Interface mutations in a minibinder designed against an RNA 2',3'-cyclic phosphodiesterase

The starting design is a 65-residue minibinder that lays its first helix across the strands and neighbouring loops of its target, the RNA 2',3'-cyclic phosphodiesterase of Usitatibacter. All structures here are computed, and every effect on binding is a judgement drawn from a predicted interface rather than a measurement.

Target sequence: MARLFFALRPSAPALAALAALGESLARQSGGRAVPAAKIHLTLAFLGEVEPQRVAMARGAADAVGSERFEARCDQVGSFRGAGVAWAGMSEMPAGLVRLAASLAARLRDAGFVLETRPFVPHLTLVRRVERAVPVTPIAPIAWTMEGFSLVESDLRSGRYVERGSWGGKQGTR

Starting binder sequence: PEFEEYDLSELNLDESMLLQFAIEEFFDGDDADEDDSSGRRYFYDDDGNEFIYDYRTRKLYKRKQ

Co-folded model of the target and the binder:
Amino acid sequence: MARLFFALRPSAPALAALAALGESLARQSGGRAVPAAKIHLTLAFLGEVEPQRVAMARGAADAVGSERFEARCDQVGSFRGAGVAWAGMSEMPAGLVRLAASLAARLRDAGFVLETRPFVPHLTLVRRVERAVPVTPIAPIAWTMEGFSLVESDLRSGRYVERGSWGGKQGTR
Amino acid sequence: PEFEEYDLSELNLDESMLLQFAIEEFFDGDDADEDDSSGRRYFYDDDGNEFIYDYRTRKLYKRKQ
Repeated sequence: MARLFFALRPSAPALAALAALGESLARQSGGRAVPAAKIHLTLAFLGEVEPQRVAMARGAADAVGSERFEARCDQVGSFRGAGVAWAGMSEMPAGLVRLAASLAARLRDAGFVLETRPFVPHLTLVRRVERAVPVTPIAPIAWTMEGFSLVESDLRSGRYVERGSWGGKQGTR
Repeated sequence: PEFEEYDLSELNLDESMLLQFAIEEFFDGDDADEDDSSGRRYFYDDDGNEFIYDYRTRKLYKRKQ
């Protein structure tokens, strides 16, 4: 079984800003900052997938149209009961909503079972939070979404392994 | 029964976000070594309500009052 999810990864400058914000929030909250390499925005969670069905997940993503849009994190918050702090968006970009909906639809068409629940885009920055971080505006951290990835959580190494990418950087065009 | 099944379509935005965190902690390698071998994750909202998510069945349960 492979543990899979689809995610957006911030641009390198936005990722650096989010990681720095995470270090600051970790000090404030008593928590542990998420490593920069693991900071992401989850689009769809597949869970445990049989190896022979991974190609079906990629095929679903192949059918998702490419769209460029600005992602913009403008607030932070926490859930003390869950022990996490996050960066979020007070307004969701229409392109992000369309991407998540299209991906979910294509995955369901391919036979994947997805939980039907509200999509709330966020990036986890701190775990094991001990003290609450109130919902607070921040100087916005923004990037242009240029693609998304299929990611495997490798339990043996504890690392994320990319298993596919779509609409990724192609240089100037 | 101490817990009853909670309808995922009825989650508010905070609850949906909380469930996402619980799922990601189970499947994110950082928390895999904190291992709940039952395949279930307990978590609380800020009002003190207790939830159980079962990763095998993909069902959510909430503690009865």

Along the helix, binder M17 and F21 rest on a largely aromatic patch around target F79, W86 and H122, while binder F27 covers target F45 and G47. Acidic residues near the end of the helix face target K38, R127 and R128, and binder R58 reaches from a strand to target E115. Mutations are always in the binder, and each mutant is compared with the parent, the best design up to that point.

The first mutant combines S16Y, M17N, F27W and D46E. In the parent, S16 hydrogen-bonds to target R117 and P118, M17 sits in the aromatic patch, F27 lies on target F45, and D46 bonds to the backbone of target R80. With these mutations, the binder's predicted hold on the target loosens. No reliable pose emerges, perhaps because a hydrophobic contact is lost while larger rings crowd the interface.

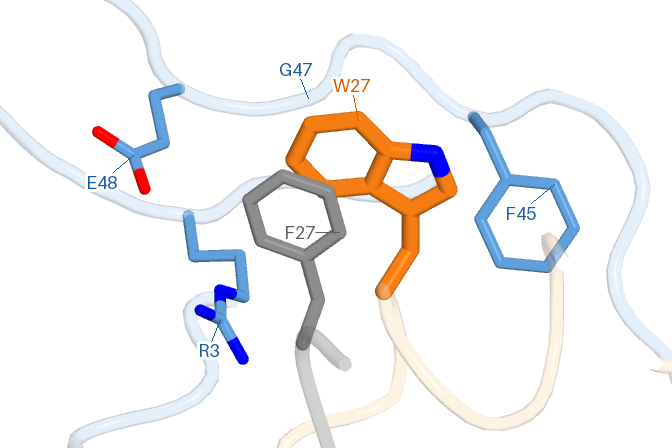
F27W is shown beside target R3, F45, G47 and E48, with the old side chain gray, the new one orange and target residues blue. Here and below, any dashes link polar atoms that lie close in one sampled model; a bond that most other predictions lack is treated as absent in the text.

L11W and D30E alter two loop residues, which respectively touch target R117 and form a salt bridge with target K38. The computed verdict on this mutant is an impaired binder. Its position on the target is uncertain. Since D30E keeps its charge, the bulky tryptophan is a plausible cause, although the two effects cannot be separated.

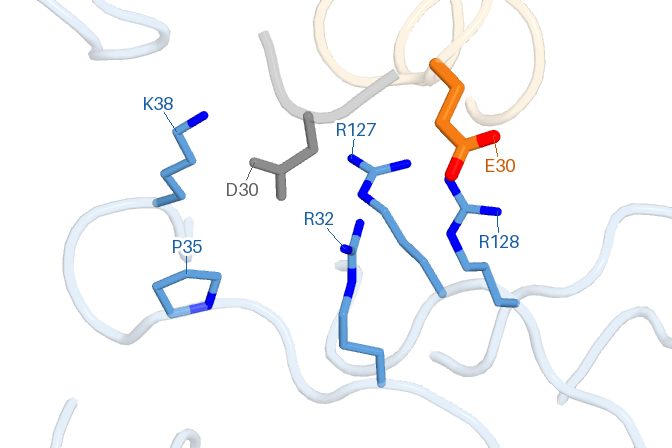
D30E is laid onto the parent's pose near target K38, R127 and R128.

Next come L8R, L18F, E24D and E25K. Binder L8 contacts target E115, L18 leans on target F79, E24 hydrogen-bonds to target T42, and E25 grazes target A82 and R127. With these mutations in place, the target is predicted to be engaged far worse than by the parent. The mutant cannot be placed with confidence. Aspartate may be too short to reach target T42, among other possible explanations.

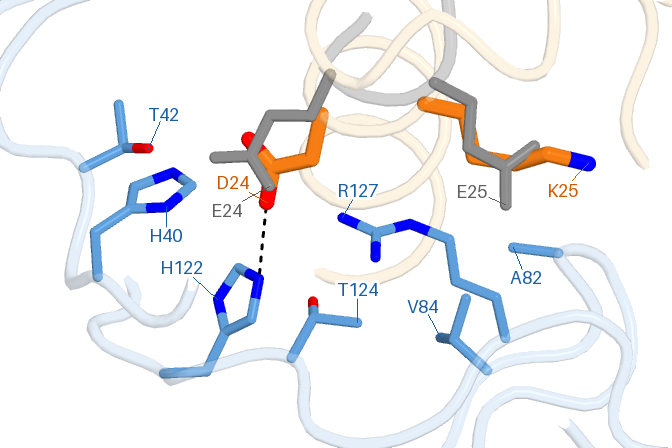
E24D and E25K are shown with target H40, T42, A82 and R127.

F21I and E34I replace a ring lying against target F79, V84, W86 and H122 and a loop glutamate with no lasting target contact. Relative to the parent, the pair is predicted to benefit binding, and this mutant becomes the parent. I21 gives up target W86 but keeps its other partners, and binder E25 now settles against target V84 and R127. The smaller hydrophobic side chain may let the helix seat better, though a contribution from E34I cannot be excluded.

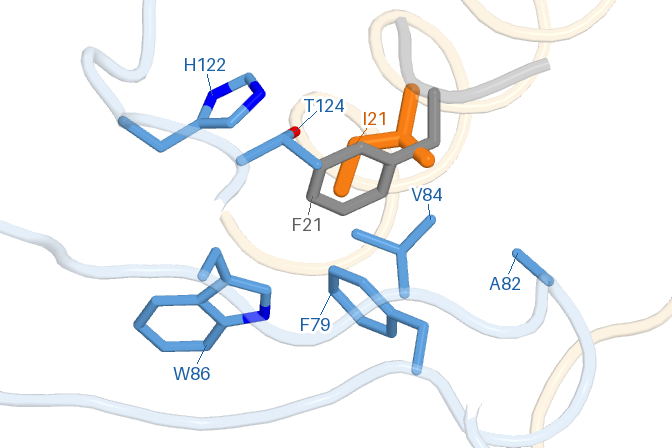
F21I is shown among target F79, V84, W86 and H122.

On this background, E24K, D46W, Y53Q and R58W are introduced. E24 meets target T42 and F45, D46 contacts target F79 through G81, and both Y53 and R58 bond to target E115. The modelled hold on the target loosens greatly. There is no dependable pose to inspect, but tryptophan cannot reproduce the arginine's salt bridge, and lysine reverses a charge in the middle of the interface.

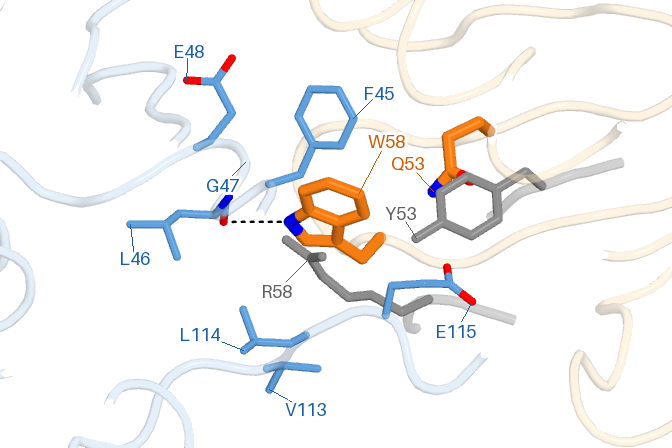
R58W and Y53Q are shown near target L46, V113 and E115.

Another mutant carries S16E, M17W, D30Q and R58D. S16 bonds to target R117 and P118, M17 occupies the aromatic patch, and D30 and R58 pair with target R128 and E115, respectively. The predicted verdict is a severely impaired binder, with no trustworthy placement. Aspartate at position 58 would probably repel target E115, and tryptophan may not fit where flexible methionine does.

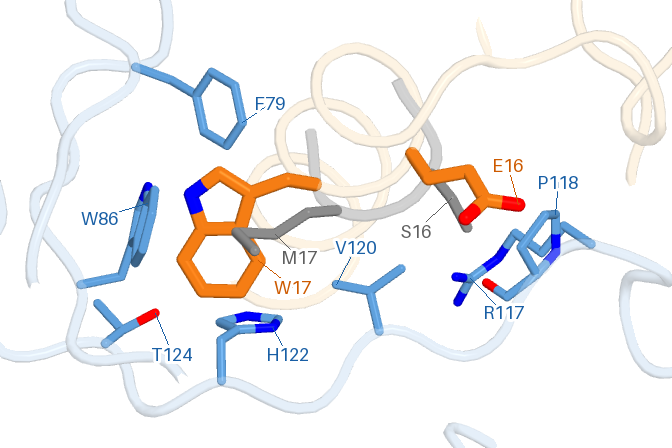
M17W and S16E are superimposed on the parent's pose beside target F79, W86, R117 and P118.

L13T, E24Q, D28S and R58Y arrive together. L13 touches target V120, E24 bonds to target T42, D28 links target R127, S153 and Y160, and R58 pairs with target E115. With these in place, the target is expected to be engaged much less well than by the parent. The new contacts are unresolved, but removing the charges behind the salt bridges at positions 28 and 58 could account for the decline.

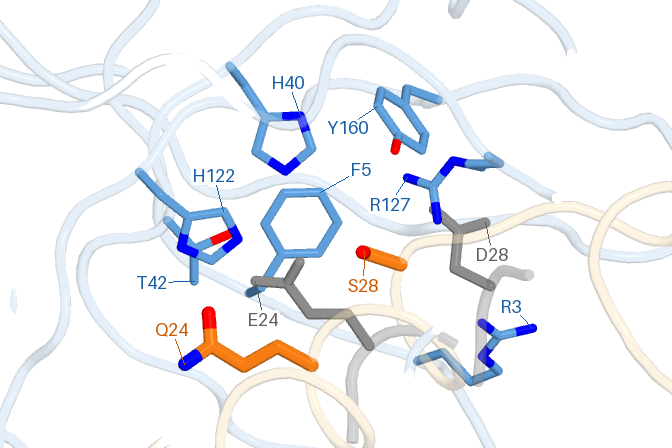
D28S and E24Q are shown with target H40, T42, R127 and Y160.

D14I, S16M, M17H and I21T all fall within the helix, where D14, M17 and I21 gather around target F79 and S16 bonds to target R117 and P118. The set is predicted to be strongly detrimental to binding. No convincing complex results, possibly because histidine and threonine make the helix's hydrophobic face more polar while the serine hydroxyl is lost.

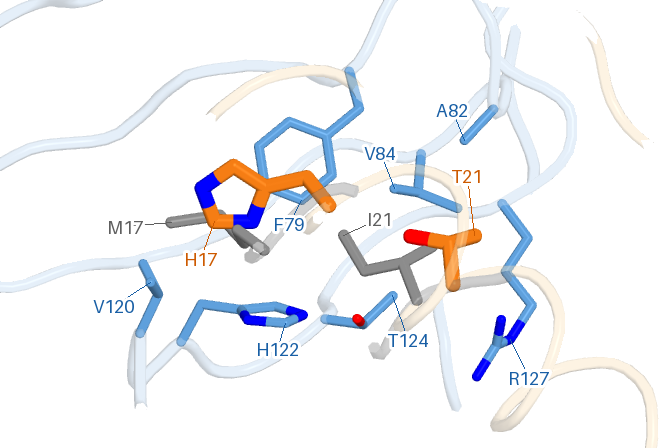
M17H and I21T are shown against target F79, V84, V120 and H122.

The following mutant has L11I, M17H, D46S and Y55T. L11 rests on target R117, M17 on the aromatic patch and D46 on target F79 through G81, whereas Y55 has no consistent partner. The computed hold on the target weakens sharply, and the pose is again uncertain. The recurrence of M17H suggests that histidine suits this patch poorly, although it is never tested alone.

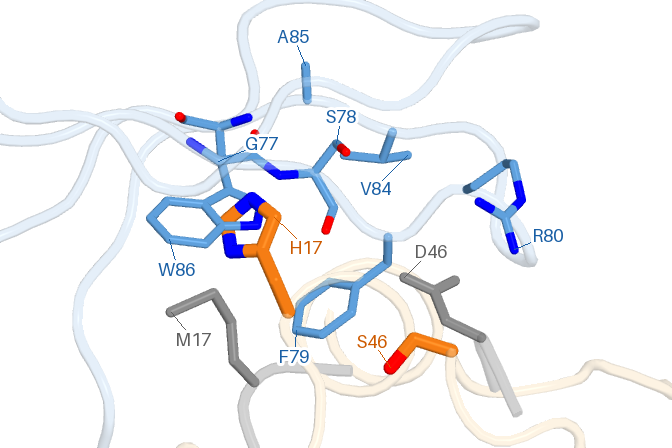
M17H and D46S are laid onto the parent's pose near target F79, R80 and W86.

L18M and E24Q change the leucine on target F79 and the glutamate against target T42 and F45. The computed verdict is a greatly impaired binder. M18 still touches target F79, and Q24 adds hydrogen bonds to target H40 and Y160. Elsewhere, binder F27 shifts its contacts and binder D30 loses its salt bridge to target R128. These mixed changes do not readily explain so large a drop.

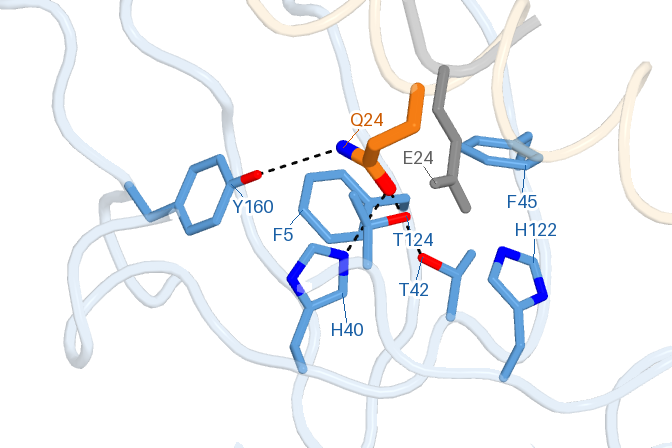
E24Q is shown among target H40, T42, F45 and Y160.

E24Q is then combined with E25L, F27L and Y44S. In the parent, E24 bonds to target T42, E25 contacts target V84 and R127, F27 covers target R3, F45, G47 and E48, and Y44 skims target G81 and A82. With these mutations in place, the target is predicted to be engaged better than by the parent, and all four are carried forward. Q24 bonds to target H40 and T42, L25 lies along target R127, L27 reaches target F5, and S44 remains peripheral. Leucine may fit beside target F5 more easily than a ring does. Glutamine is evidently acceptable at position 24 here, which hints that the preceding decline involves L18M or depends on context.

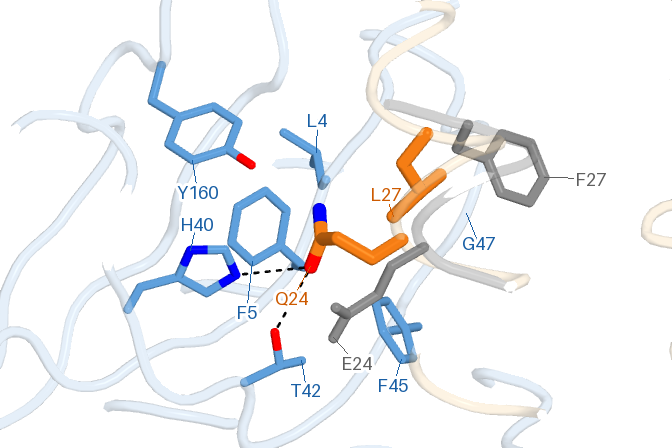
F27L and E24Q are shown with target F5, H40, T42, F45 and G47.

Q20L, L25Y and S44H follow. Q20 lies against target F45 and H122 and hydrogen-bonds to target R117, L25 touches target R127, and S44 sits at the edge of the interface. Relative to the parent, the combination is expected to be detrimental to binding. Y25 gains a bond to the backbone of target A82 and H44 meets target G81, while L20 keeps its neighbours but loses its hydrogen bond. Leaving target R117 without this polar partner may outweigh the gains.

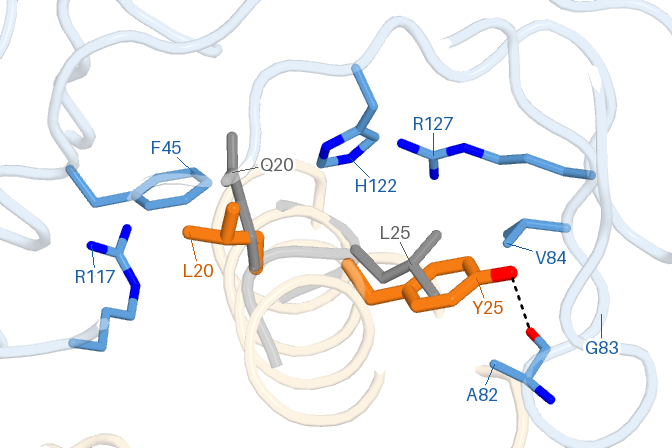
Q20L and L25Y are shown near target F45, A82, V84, R117 and R127.

L13W, D14I and M17S affect the start of the helix, where L13 touches target V120, D14 touches target F79, and M17 spans target F79, W86, V120 and H122. With these changes, the predicted hold loosens. All three new residues contact target F79, and W13 also meets target V120, but S17 reaches none of methionine's other partners. Added bulk nearby apparently fails to replace a long side chain within the patch.

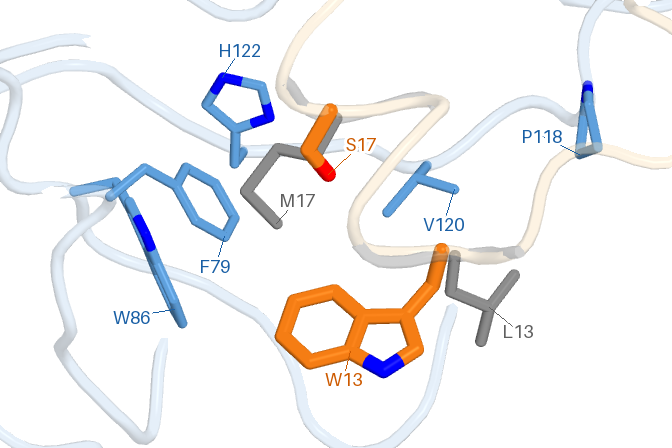
M17S and L13W are shown against target F79, W86, V120 and H122.

S9K, L18P and R58Q replace a serine that brushes target T116, the leucine on target F79, and the arginine joining target E115 to the backbone of target L46 and V113. The predicted verdict is a badly impaired binder, whose pose is unresolved. Proline inside the helix probably distorts it, and neutral glutamine cannot maintain the salt bridge.

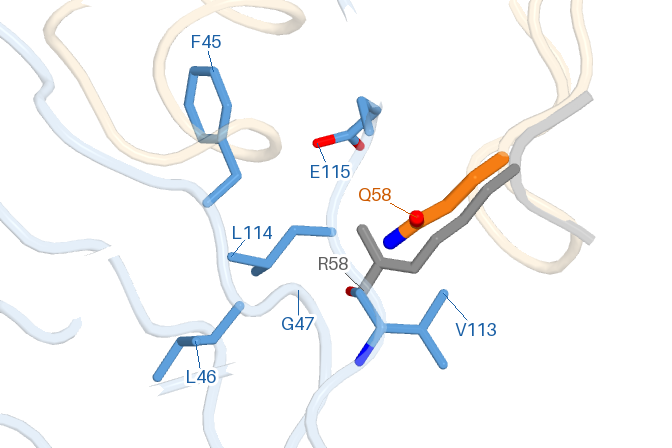
R58Q is superimposed on the parent's pose beside target L46, V113 and E115.

L8P, L13P and Q20E alter leucines resting on target E115 and V120, respectively, and the glutamine bonded to target R117. With these in place, modelled engagement of the target is better than the parent's, and the mutant takes over as parent. E20 retains the glutamine's packing and forms a salt bridge with target R117. P8 stays on target E115, P13 only grazes target V120, and binder S9 settles against target T116. The new charge pair is a plausible source of the gain, although the prolines may help by stiffening the loop and the start of the helix, where proline is generally well tolerated.

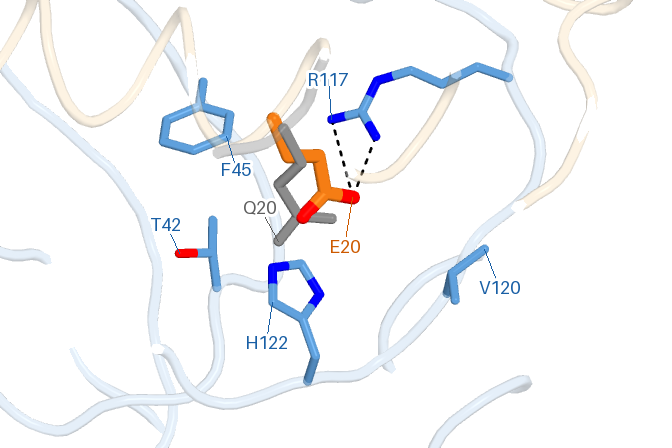
Q20E is shown with target F45, R117 and H122.

D28Y and R58P remove the aspartate linking target R127, S153 and Y160 and the arginine paired with target E115. Relative to the parent, they are predicted to be highly detrimental to binding. No reliable arrangement is found. Neither replacement can form a salt bridge, and proline may also disrupt the binder's strand.

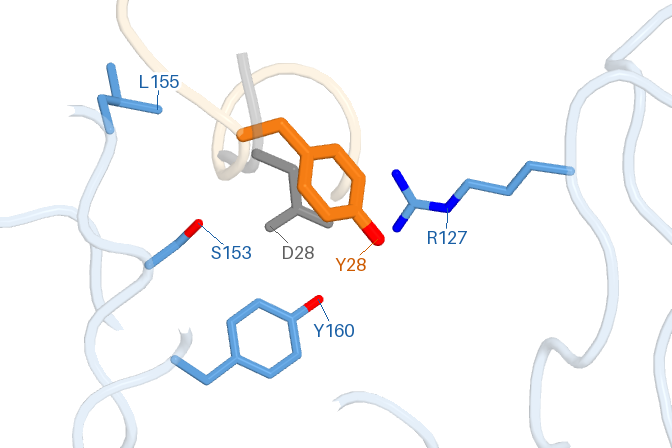
D28Y is laid onto the parent's pose among target R127, S153, L155 and Y160.

L18I, E20I, Q24Y and R58M are tried together. L18 touches target F79, E20 pairs with target R117, Q24 bonds to target H40, T42 and Y160, and R58 pairs with target E115. The expected hold on the target slackens greatly. The complex is too uncertain to describe, but hydrophobic replacements at positions 20 and 58 would probably leave target charges uncompensated.

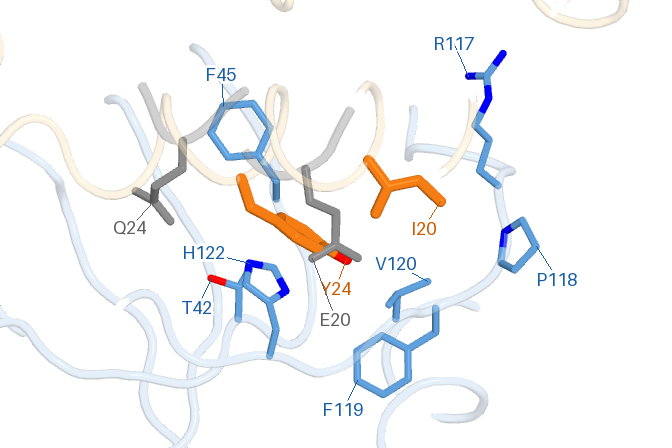
Q24Y and E20I are shown near target T42, F45, R117 and H122.

E20P, Q24E, L27Y and D28E run along the helix, replacing residues whose respective partners include target R117, T42, F5 and R127. The computed verdict is a heavily impaired binder, with no credible pose. A mid-helix proline could both bend the backbone and remove a salt bridge, so little can be concluded about the milder mutations accompanying it.

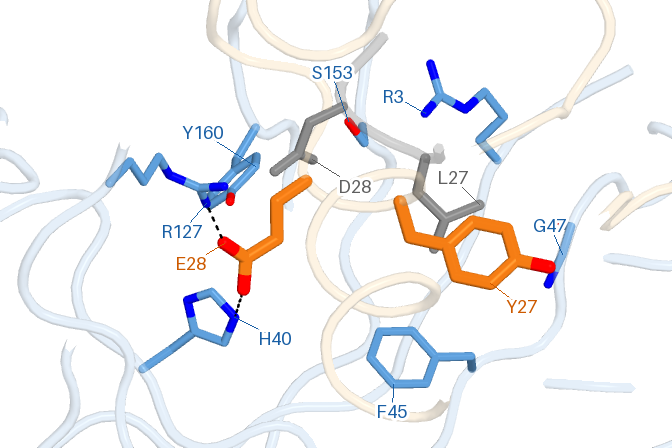
L27Y and D28E are shown with target R3, F45, R127, S153 and Y160.

The best design overall is therefore the one carrying L8P, L13P, Q20E, F21I, E24Q, E25L, F27L, E34I and Y44S. Its interface is modelled with confidence, and it is predicted to bind far better than the starting design.

Final binder sequence: PEFEEYDPSELNPDESMLLEIAIQLFLDGDDADIDDSSGRRYFSDDDGNEFIYDYRTRKLYKRKQ

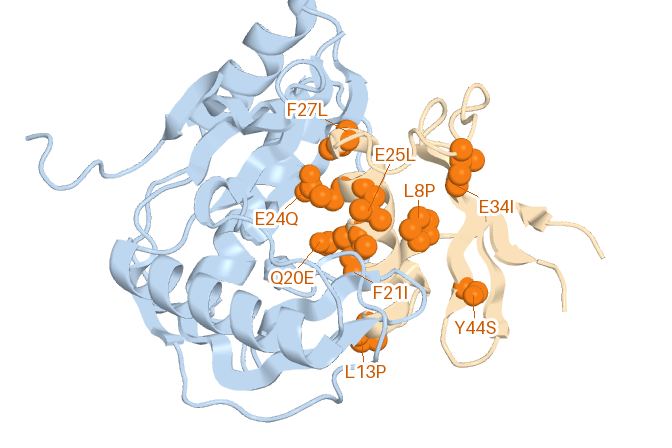
The whole final complex is shown with the target pale blue, the binder pale orange and the side chains that differ from the start as orange spheres.

Against this target, the predictions favor an unbroken helix bearing moderately sized aliphatic side chains. Binder M17, L18 and I21 cover the patch around target F79, while binder I23 and L27 lie on target F45, with the leucine extending to target F5. Every mutant that replaces M17 or L18 fares worse, whereas exchanging phenylalanine for isoleucine at position 21 or leucine at position 27 accompanies a gain. Because the mutations always come in groups, these preferences remain inferences.

Around this core, the predictions favor closely matched polar partners: serine at 16 for target R117 and the P118 backbone, glutamate at 20 for target R117, glutamine at 24 for target H40, T42 and Y160, aspartate at 28 for target R127, and arginine at 58 for target E115 and the nearby backbone. Every mutant lacking binder D28 or R58 suffers a large predicted loss. The changes to avoid are removing those charges, putting polar or oversized residues at position 17, and introducing proline within the helix or at position 58 in the strand, although proline is accommodated in the preceding loop and at the helix's start.